Side-chain edits in a nanobody designed against a Nocardiopsaceae nucleic-acid-binding protein

The target is a Nocardiopsaceae nucleic-acid-binding protein implicated in transcription termination, or possibly one domain of it. Nothing here is measured in a laboratory: every structure and every effect is a computed prediction.

Target sequence: MSPRGRMGDNSAAPVRTCVGCKSKAAQSDLIRLALDGDAVVCDHARRLPGRGAYLHPDRRCWEAAQRRQVWPRVFRVKRALDISPAAEWFAAV

Starting nanobody: QLQLVESGGGLVQAGGSMRLSCAASRNVRLYLVGWHRQAPGKQRELVAKIILSNTNYADSVKGRFTISRDNTKNTVYLQMNSLKVEDTAVYYCAAKDVFTKESYWGQGTQVTVSS

In silico complex, binder last:
């Protein structure tokens, strides 16, 4: 028996745009960044609520996002953000 | 504790190919897994690394070596093609937990490329 036609197929993997290189990729291939208070942190386990930004786990994509100064825009905030937790994470990859 | 066991090394003629395997004792998808090598009298150097689907290579092996993983076997591979005498080294698999920064190393496997 098939549930076709009554219920959407929820097997489709989410596709996101890397905010660094602007290429699309499966969400599972990207690192989620999210806000924890004023801090931008890596939240790959998706434990934090709210808007996420997605990057390849690659310093080049991190650096491109930094050059574009994307963080206030992608998180829709006007307050100062502490990017150091994310920067430290990307320094390790 | 995460354990890593390398295999697949040995003697190969220049121009030949060889595949190394790094078997992990548990899933390493969210680890930065790399192959490093140390030739006699030289410092250990990173050869290739992978995290998720993202790969990076040292310039000296780019185009000749390919790192890949099989998540169903908890195994990371290094395919080495067009081997040169200067690729002779002990090859080590290493994994870093990118959240805790803790690193784990295998015992190494010898690769010898003869001319």
């Amino acid at each position: 028996m098939s549930p076709r036609g009554r219920m959407g197929d929820n097997s489709a993997a989410p596709v996101r745009t890397c905010v660094g290189c602007k290429s699309k990729a499966a969400q599972s291939d990207l690192i989620r960044l999210a806000l924890d208070g004023d801090a931008v942190v890596c939240d790959h386990a998706r434990r934090l609520p709210g808007r996420g930004a997605y990057l390849h786990p690659d310093r080049r994509c991190w650096e491109a996002a930094q050059r574009r100064q994307v963080w206030p825009r992608v998180f829709r905030v006007k307050r100062a953000l502490d990017i150091s937790p994310a920067a430290e994470w990307f320094a390790a990859v | 504790q995460l354990q890593l066991v390398e295999s697949g090394g040995g003697l190969v003629q220049a121009g030949g190919s060889m595949r190394l395997s790094c078997a992990a004792s548990r899933n390493v998808r969210l680890y930065l897994v790399g192959w490093h090598r140390q030739a006699p009298g030289k410092q250990r150097e990173l050869v290739a690394k992978i995290i998720l689907s993202n790969t990076n290579y040292a310039d000296s092996v780019k185009g000749r070596f390919t790192i890949s993983r099989d998540n169903t076997k908890n195994t990371v591979y290094l395919q080495m093609n067009s081997l040169k005498v200067e690729d002779t080294a002990v090859y080590y698999c290493a994994a870093k937990d990118v959240f805790t920064k803790e690193s784990y190393w295998g015992q190494g496997t010898q690769v010898t490329v003869s001319s």

Residues are numbered sequentially along each chain, not by an antibody scheme. All three binding loops reach the target. In CDR1, Arg29 hydrogen-bonds to the backbone of target Ser28, while Leu30 and Leu32 rest against target His44 and Val93, respectively.

In CDR2, Ile51 touches target Pro57 and Trp89, and Leu52 lies against target Asp29, His44 and Pro57. Hydrogen bonds flank this pair, joining Lys49 to the backbone of target Val93, Ser53 to target Asp29, and Asn54 to target Pro57 and Asp58.

In CDR3, Val98 and Phe99 lean on target Trp89, Lys96 bonds to the backbone of target Ala92, and Lys101 forms a salt bridge with target Glu88. This design is the first reference, meaning the best so far, from which each mutant is made and against which it is judged. All edits are in the binder.

1. As far as binding the target goes, p.Leu32Asn with p.Lys101Tyr is predicted to be highly detrimental. In the reference, Leu32 offers a nonpolar surface to target Val93, and Lys101 pairs with target Glu88 while touching Ala92. Asparagine is polar and tyrosine uncharged, so either could spoil a match. The mutant has no reliable pose to show which, and the reference stays.

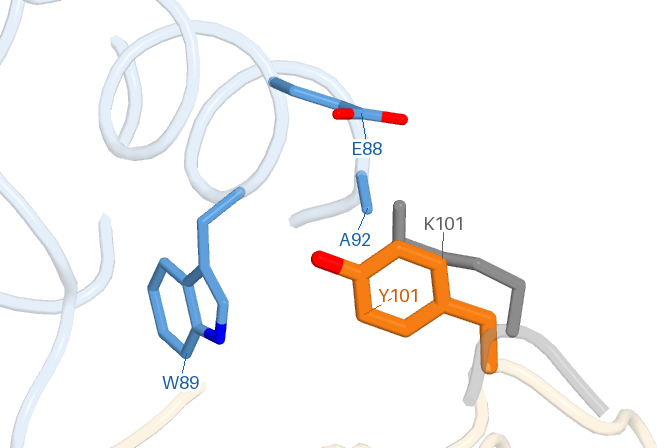
The edit p.Lys101Tyr is overlaid on the reference pose, with the old side chain gray, the new one orange, and target Glu88, Trp89 and Ala92 blue. Here and below, any dashes link polar atoms that lie close in one sampled model; only those that persist from model to model count as bonds in the text.

2. If p.Leu52Gln and p.Ser53Asn are introduced, the computed verdict is severe impairment. The mutant cannot be placed with confidence, so only the old contacts offer clues. Glutamine may be too polar to replace leucine against target His44 and Pro57, and asparagine may not reproduce serine's hydrogen bond to target Asp29.

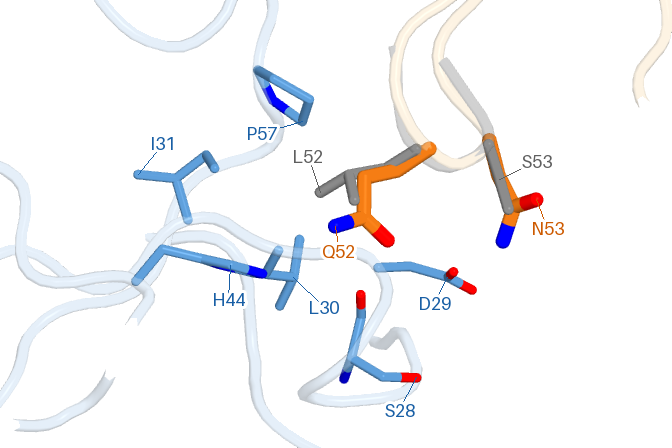
The edits p.Leu52Gln and p.Ser53Asn are overlaid on the reference pose near target Asp29, His44 and Pro57.

3. What p.Leu52Ser does, basically, is cut predicted binding sharply. Again no dependable pose emerges, but this time a single edit is responsible. Small, polar serine probably cannot cover the surface that leucine spans across target Asp29, His44 and Pro57. Together with the previous mutant, this suggests a need for hydrophobic bulk here.

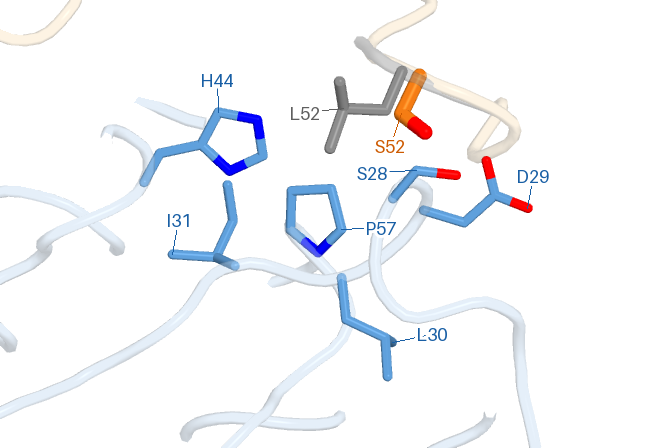
The edit p.Leu52Ser is overlaid on the reference pose near target Asp29, His44 and Pro57.

4. Following p.Asn56Glu, the nanobody is expected to bind more weakly. Asn56 only grazes target Asp58 and Arg60. Glutamate gains a salt bridge with that arginine but brings its negative charge close to the aspartate, and binder Asn54 loses its hydrogen bond to target Asp58. These costs seem to outweigh the new ion pair.

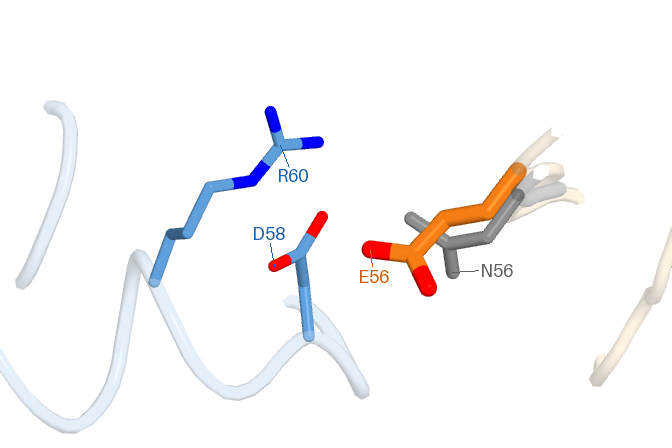
The edit p.Asn56Glu is shown with target Asp58 and Arg60.

5. For modelled binding, p.Leu32Val with p.Lys96Leu is beneficial. The smaller Val32 still reaches target Val93, while Leu96 trades a hydrogen bond to the backbone of target Ala92 for nonpolar contact with that residue. Leucine may suit alanine's methyl group better than a charged side chain does, though neither edit is tested alone. Although binder Lys49 now lies near the like charge of target Arg59, this mutant becomes the reference.

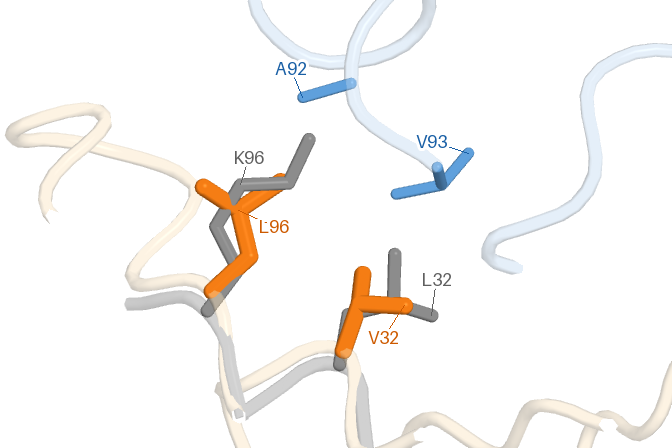
The edits p.Leu32Val and p.Lys96Leu are shown with target Ala92 and Val93.

6. If p.Lys49Ile and p.Ile51Met are introduced, the prediction is a large impairment. Isoleucine's side chain cannot donate lysine's hydrogen bond to the backbone of target Val93, and flexible methionine may fit target Pro57 and Trp89 less snugly than Ile51. Without a trustworthy pose, both explanations remain conjecture.

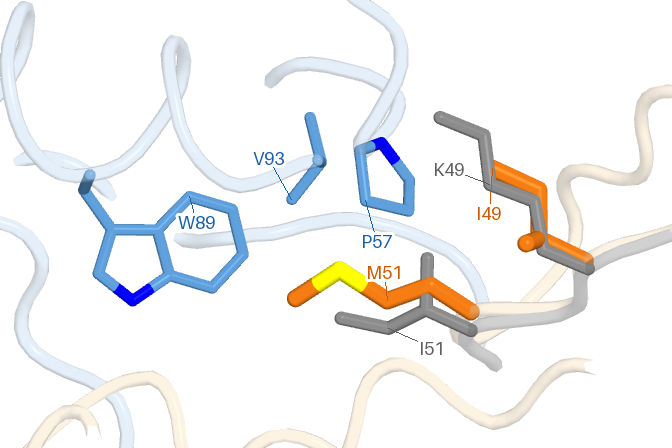
The edits p.Lys49Ile and p.Ile51Met are overlaid on the reference pose near target Pro57, Trp89 and Val93.

7. What p.Phe99Gly does is boost predicted binding. The phenyl ring lies against target Cys42 and Trp89, whereas glycine only brushes the tryptophan. Binder Val98 exchanges contact with target Ala92 for Val93, and binder Arg29 loses its bond to target Ser28. The contacts do not explain the gain, though glycine may let the loop settle more comfortably. This mutant is the new reference.

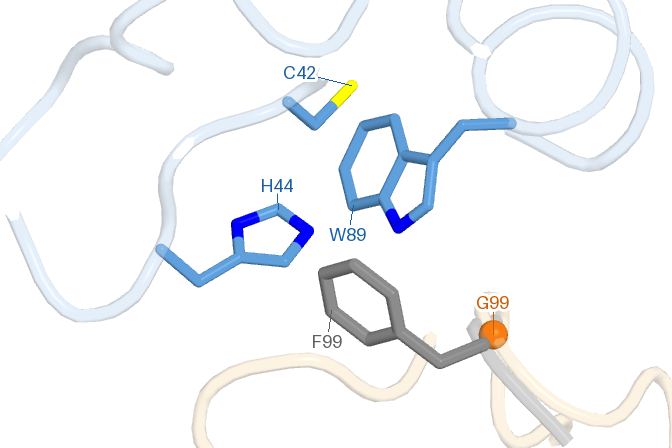
The edit p.Phe99Gly is shown with target Cys42, His44 and Trp89.

8. Following p.Gly99Ile and p.Lys101Ile, modelled binding is much weaker. In the current reference, Lys101 hydrogen-bonds to the backbone of target Glu88 and rests on Ala92. Ile101 loses that bond and scarcely reaches the alanine, while Ile99 only skims target His44. The pose shifts, separating binder Leu30, Leu52 and Val98 from target His44, Pro57 and Val93, respectively. Two branched side chains may be more than this loop accommodates.

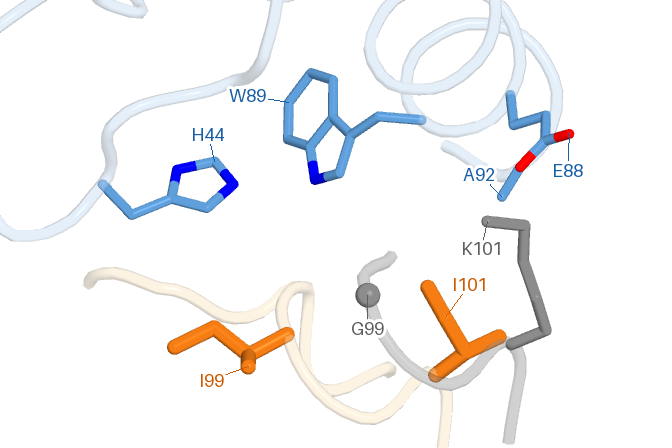
The edits p.Gly99Ile and p.Lys101Ile are shown with target His44, Glu88, Trp89 and Ala92.

9. As far as predicted binding goes, p.Leu96Ile with p.Gly99Arg is strongly detrimental. Isoleucine branches closer to the backbone than leucine, which may be why it loses steady contact with target Ala92. Arginine adds bulk and charge yet, like glycine, hardly meets target Trp89. Binder Val98 also slips from target Val93 to Ala92. Either edit could be responsible.

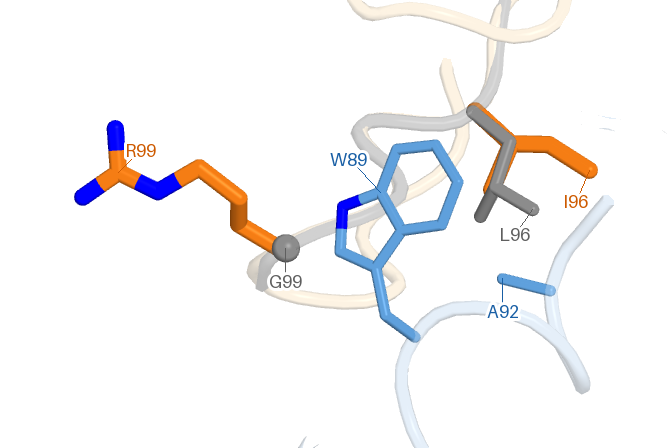
The edits p.Leu96Ile and p.Gly99Arg are shown with target Trp89 and Ala92.

10. If p.Ile51Gly and p.Asn54Arg are introduced, the expected result is severe impairment, with no credible pose. Glycine removes the side chain that touches target Pro57 and Trp89. Arginine is probably too long to copy asparagine's hydrogen bonds to target Asp58 and the Pro57 backbone. The two effects cannot be separated.

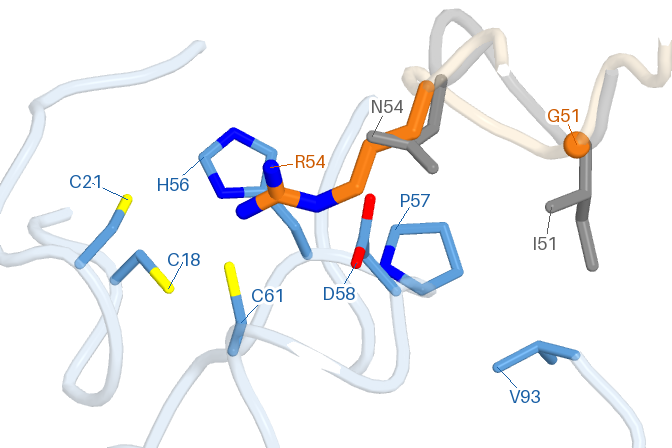
The edits p.Ile51Gly and p.Asn54Arg are overlaid on the reference pose near target His56, Pro57 and Asp58.

11. What p.Lys49Ser does, basically, is reduce computed binding greatly. Serine makes no lasting target contact and appears too short to replace lysine's bond to the backbone of target Val93. Binder Val32 loses its hold on that valine too. New contacts from binder Arg29, Leu52 and Val98 evidently do not compensate.

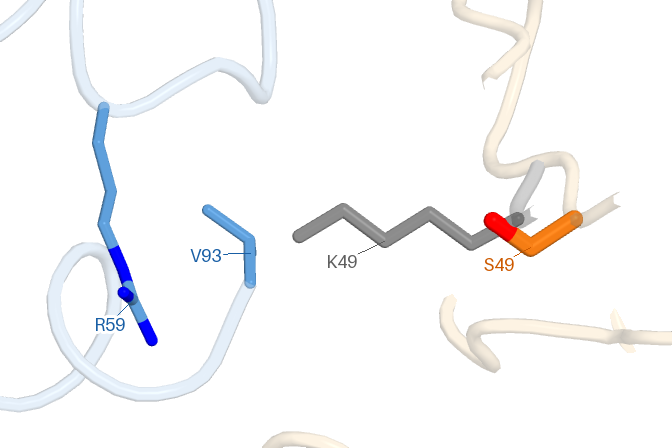
The edit p.Lys49Ser is shown with target Arg59 and Val93.

12. Following p.Ile51Val and p.Val98Met, the nanobody is predicted to bind far more weakly. One edit shortens the side chain against target Pro57 and Trp89, and the other lengthens the one against target Trp89 and Val93. Both remain hydrophobic, which suggests that shape matters, but the pose is too uncertain to locate the problem.

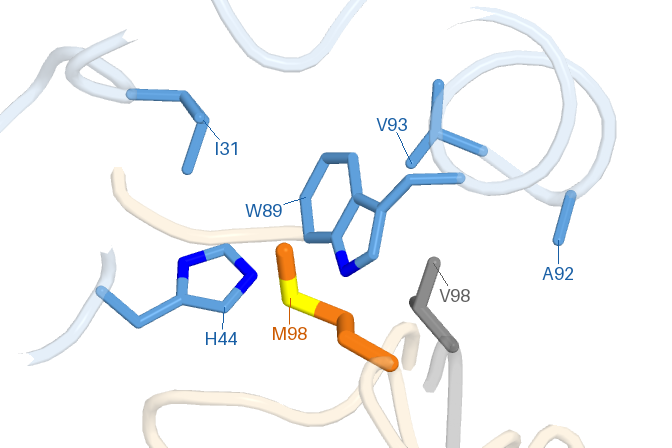
The edit p.Val98Met is overlaid on the reference pose near target Trp89, Ala92 and Val93.

13. Where modelled binding is concerned, p.Val98Ile is detrimental. Isoleucine keeps the contact with target Trp89 but meets Ala92 in place of Val93, and binder Val32 also parts from target Val93. One extra carbon seems enough to disturb the fit around the end of the target chain.

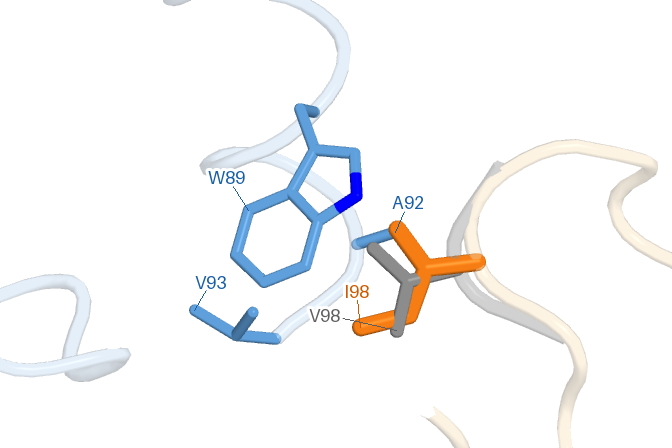
The edit p.Val98Ile is shown with target Trp89, Ala92 and Val93.

14. If p.Tyr31Leu and p.Asn54Tyr are introduced, the computed verdict is major impairment. Neither residue at binder position 31 touches the target consistently. Tyr54 hydrogen-bonds to target Asp58 and Arg60 but gives up the bond to the Pro57 backbone. Elsewhere, binder Arg29, Leu52 and Val98 gain contacts, while Val32 and Lys49 lose target Val93 and Lys101 loses target Ala92. The larger ring may unsettle the interface, although an indirect effect of Leu31 is also possible.

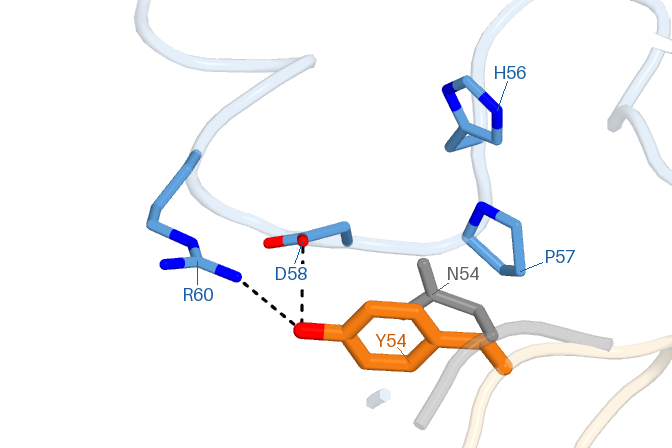
The edit p.Asn54Tyr is shown with target His56, Pro57, Asp58 and Arg60.

15. What p.Lys101Glu does is reduce predicted binding. Glutamate still rests on target Ala92 but cannot donate lysine's hydrogen bond to the backbone of target Glu88. That missing bond is the likeliest cost.

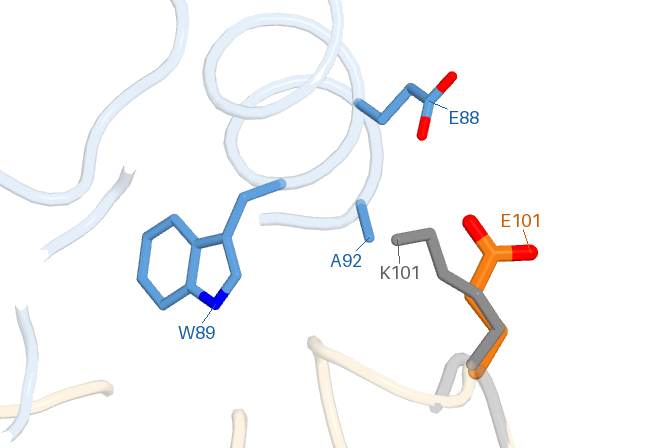
The edit p.Lys101Glu is shown with target Glu88, Trp89 and Ala92.

16. Following p.Lys101Phe, binding is expected to be much weaker. Like glutamate, phenylalanine keeps the contact with target Ala92 and loses the bond to target Glu88. The contacts do not explain why it fares worse, though a flexible, polar side chain may suit this site better than a rigid ring.

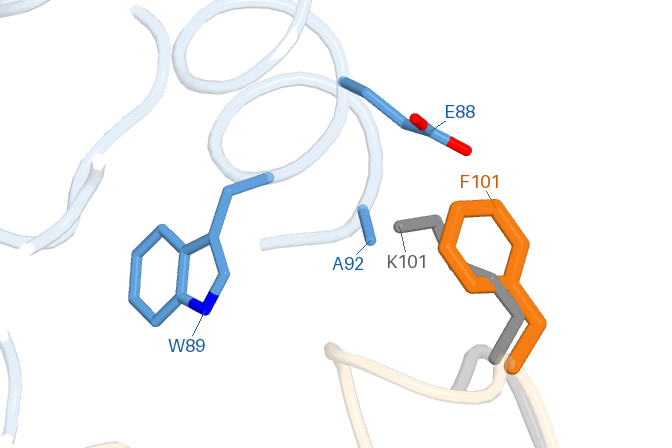
The edit p.Lys101Phe is shown with target Glu88, Trp89 and Ala92.

17. As far as binding the target goes, p.Leu30Tyr with p.Val98Pro is predicted to be beneficial. Tyr30 keeps target His44 and extends to target Ile31, while Pro98 preserves valine's contacts with target Trp89 and Val93. Binder Arg29 regains its bond to target Ser28, and binder Leu52 picks up target Leu30. The broader ring, a stiffer CDR3 or both may account for the gain, and the two edits are kept.

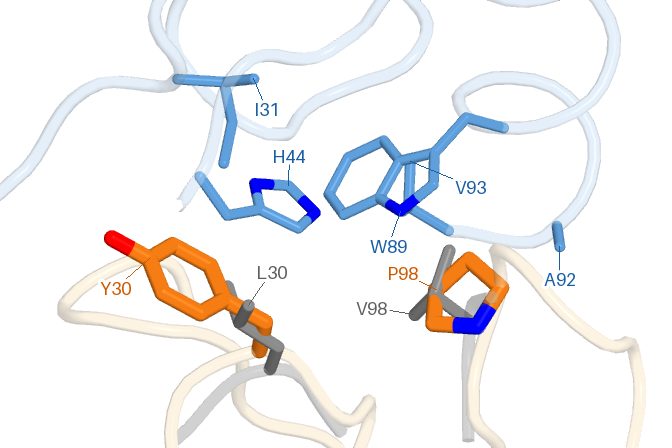
The edits p.Leu30Tyr and p.Val98Pro are shown with target Ile31, His44, Trp89 and Val93.

Mutant 17 is the best design overall, carrying p.Leu30Tyr, p.Leu32Val, p.Lys96Leu, p.Val98Pro and p.Phe99Gly. Its interface is modelled with confidence, and its predicted binding is far better than that of the starting design.

Final nanobody: QLQLVESGGGLVQAGGSMRLSCAASRNVRYYVVGWHRQAPGKQRELVAKIILSNTNYADSVKGRFTISRDNTKNTVYLQMNSLKVEDTAVYYCAALDPGTKESYWGQGTQVTVSS

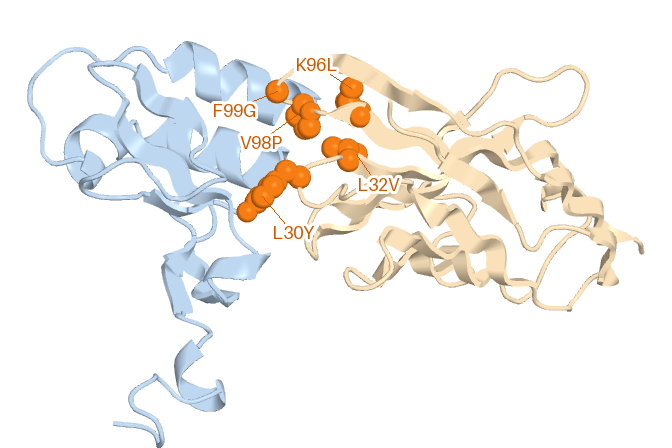
The final complex is shown with the target pale blue, the binder pale orange, and side chains that differ from the start as orange spheres.

Against this target, the predictions favor a CDR2 with hydrophobic Ile51 and Leu52 around target Pro57, flanked by hydrogen bonds: long Lys49 to the backbone of target Val93, and compact Ser53 and Asn54 to target Asp29 and Asp58. Single edits support Lys49 and Leu52, while the evidence for the others comes from pairs.

Along target Trp89, Ala92 and Val93, they favor closely fitting nonpolar binder residues, namely Val32, Leu96 and Pro98, with glycine at 99 and Lys101 donating a hydrogen bond to target Glu88. An aromatic binder residue at 30 appears to suit target Ile31 and Hi​s44, at least alongside Pro98. The predictions argue against small polar residues at binder positions 49 and 52, an acid at 56 beside target Asp58, extra bulk at 98 or 99, and replacing Lys101.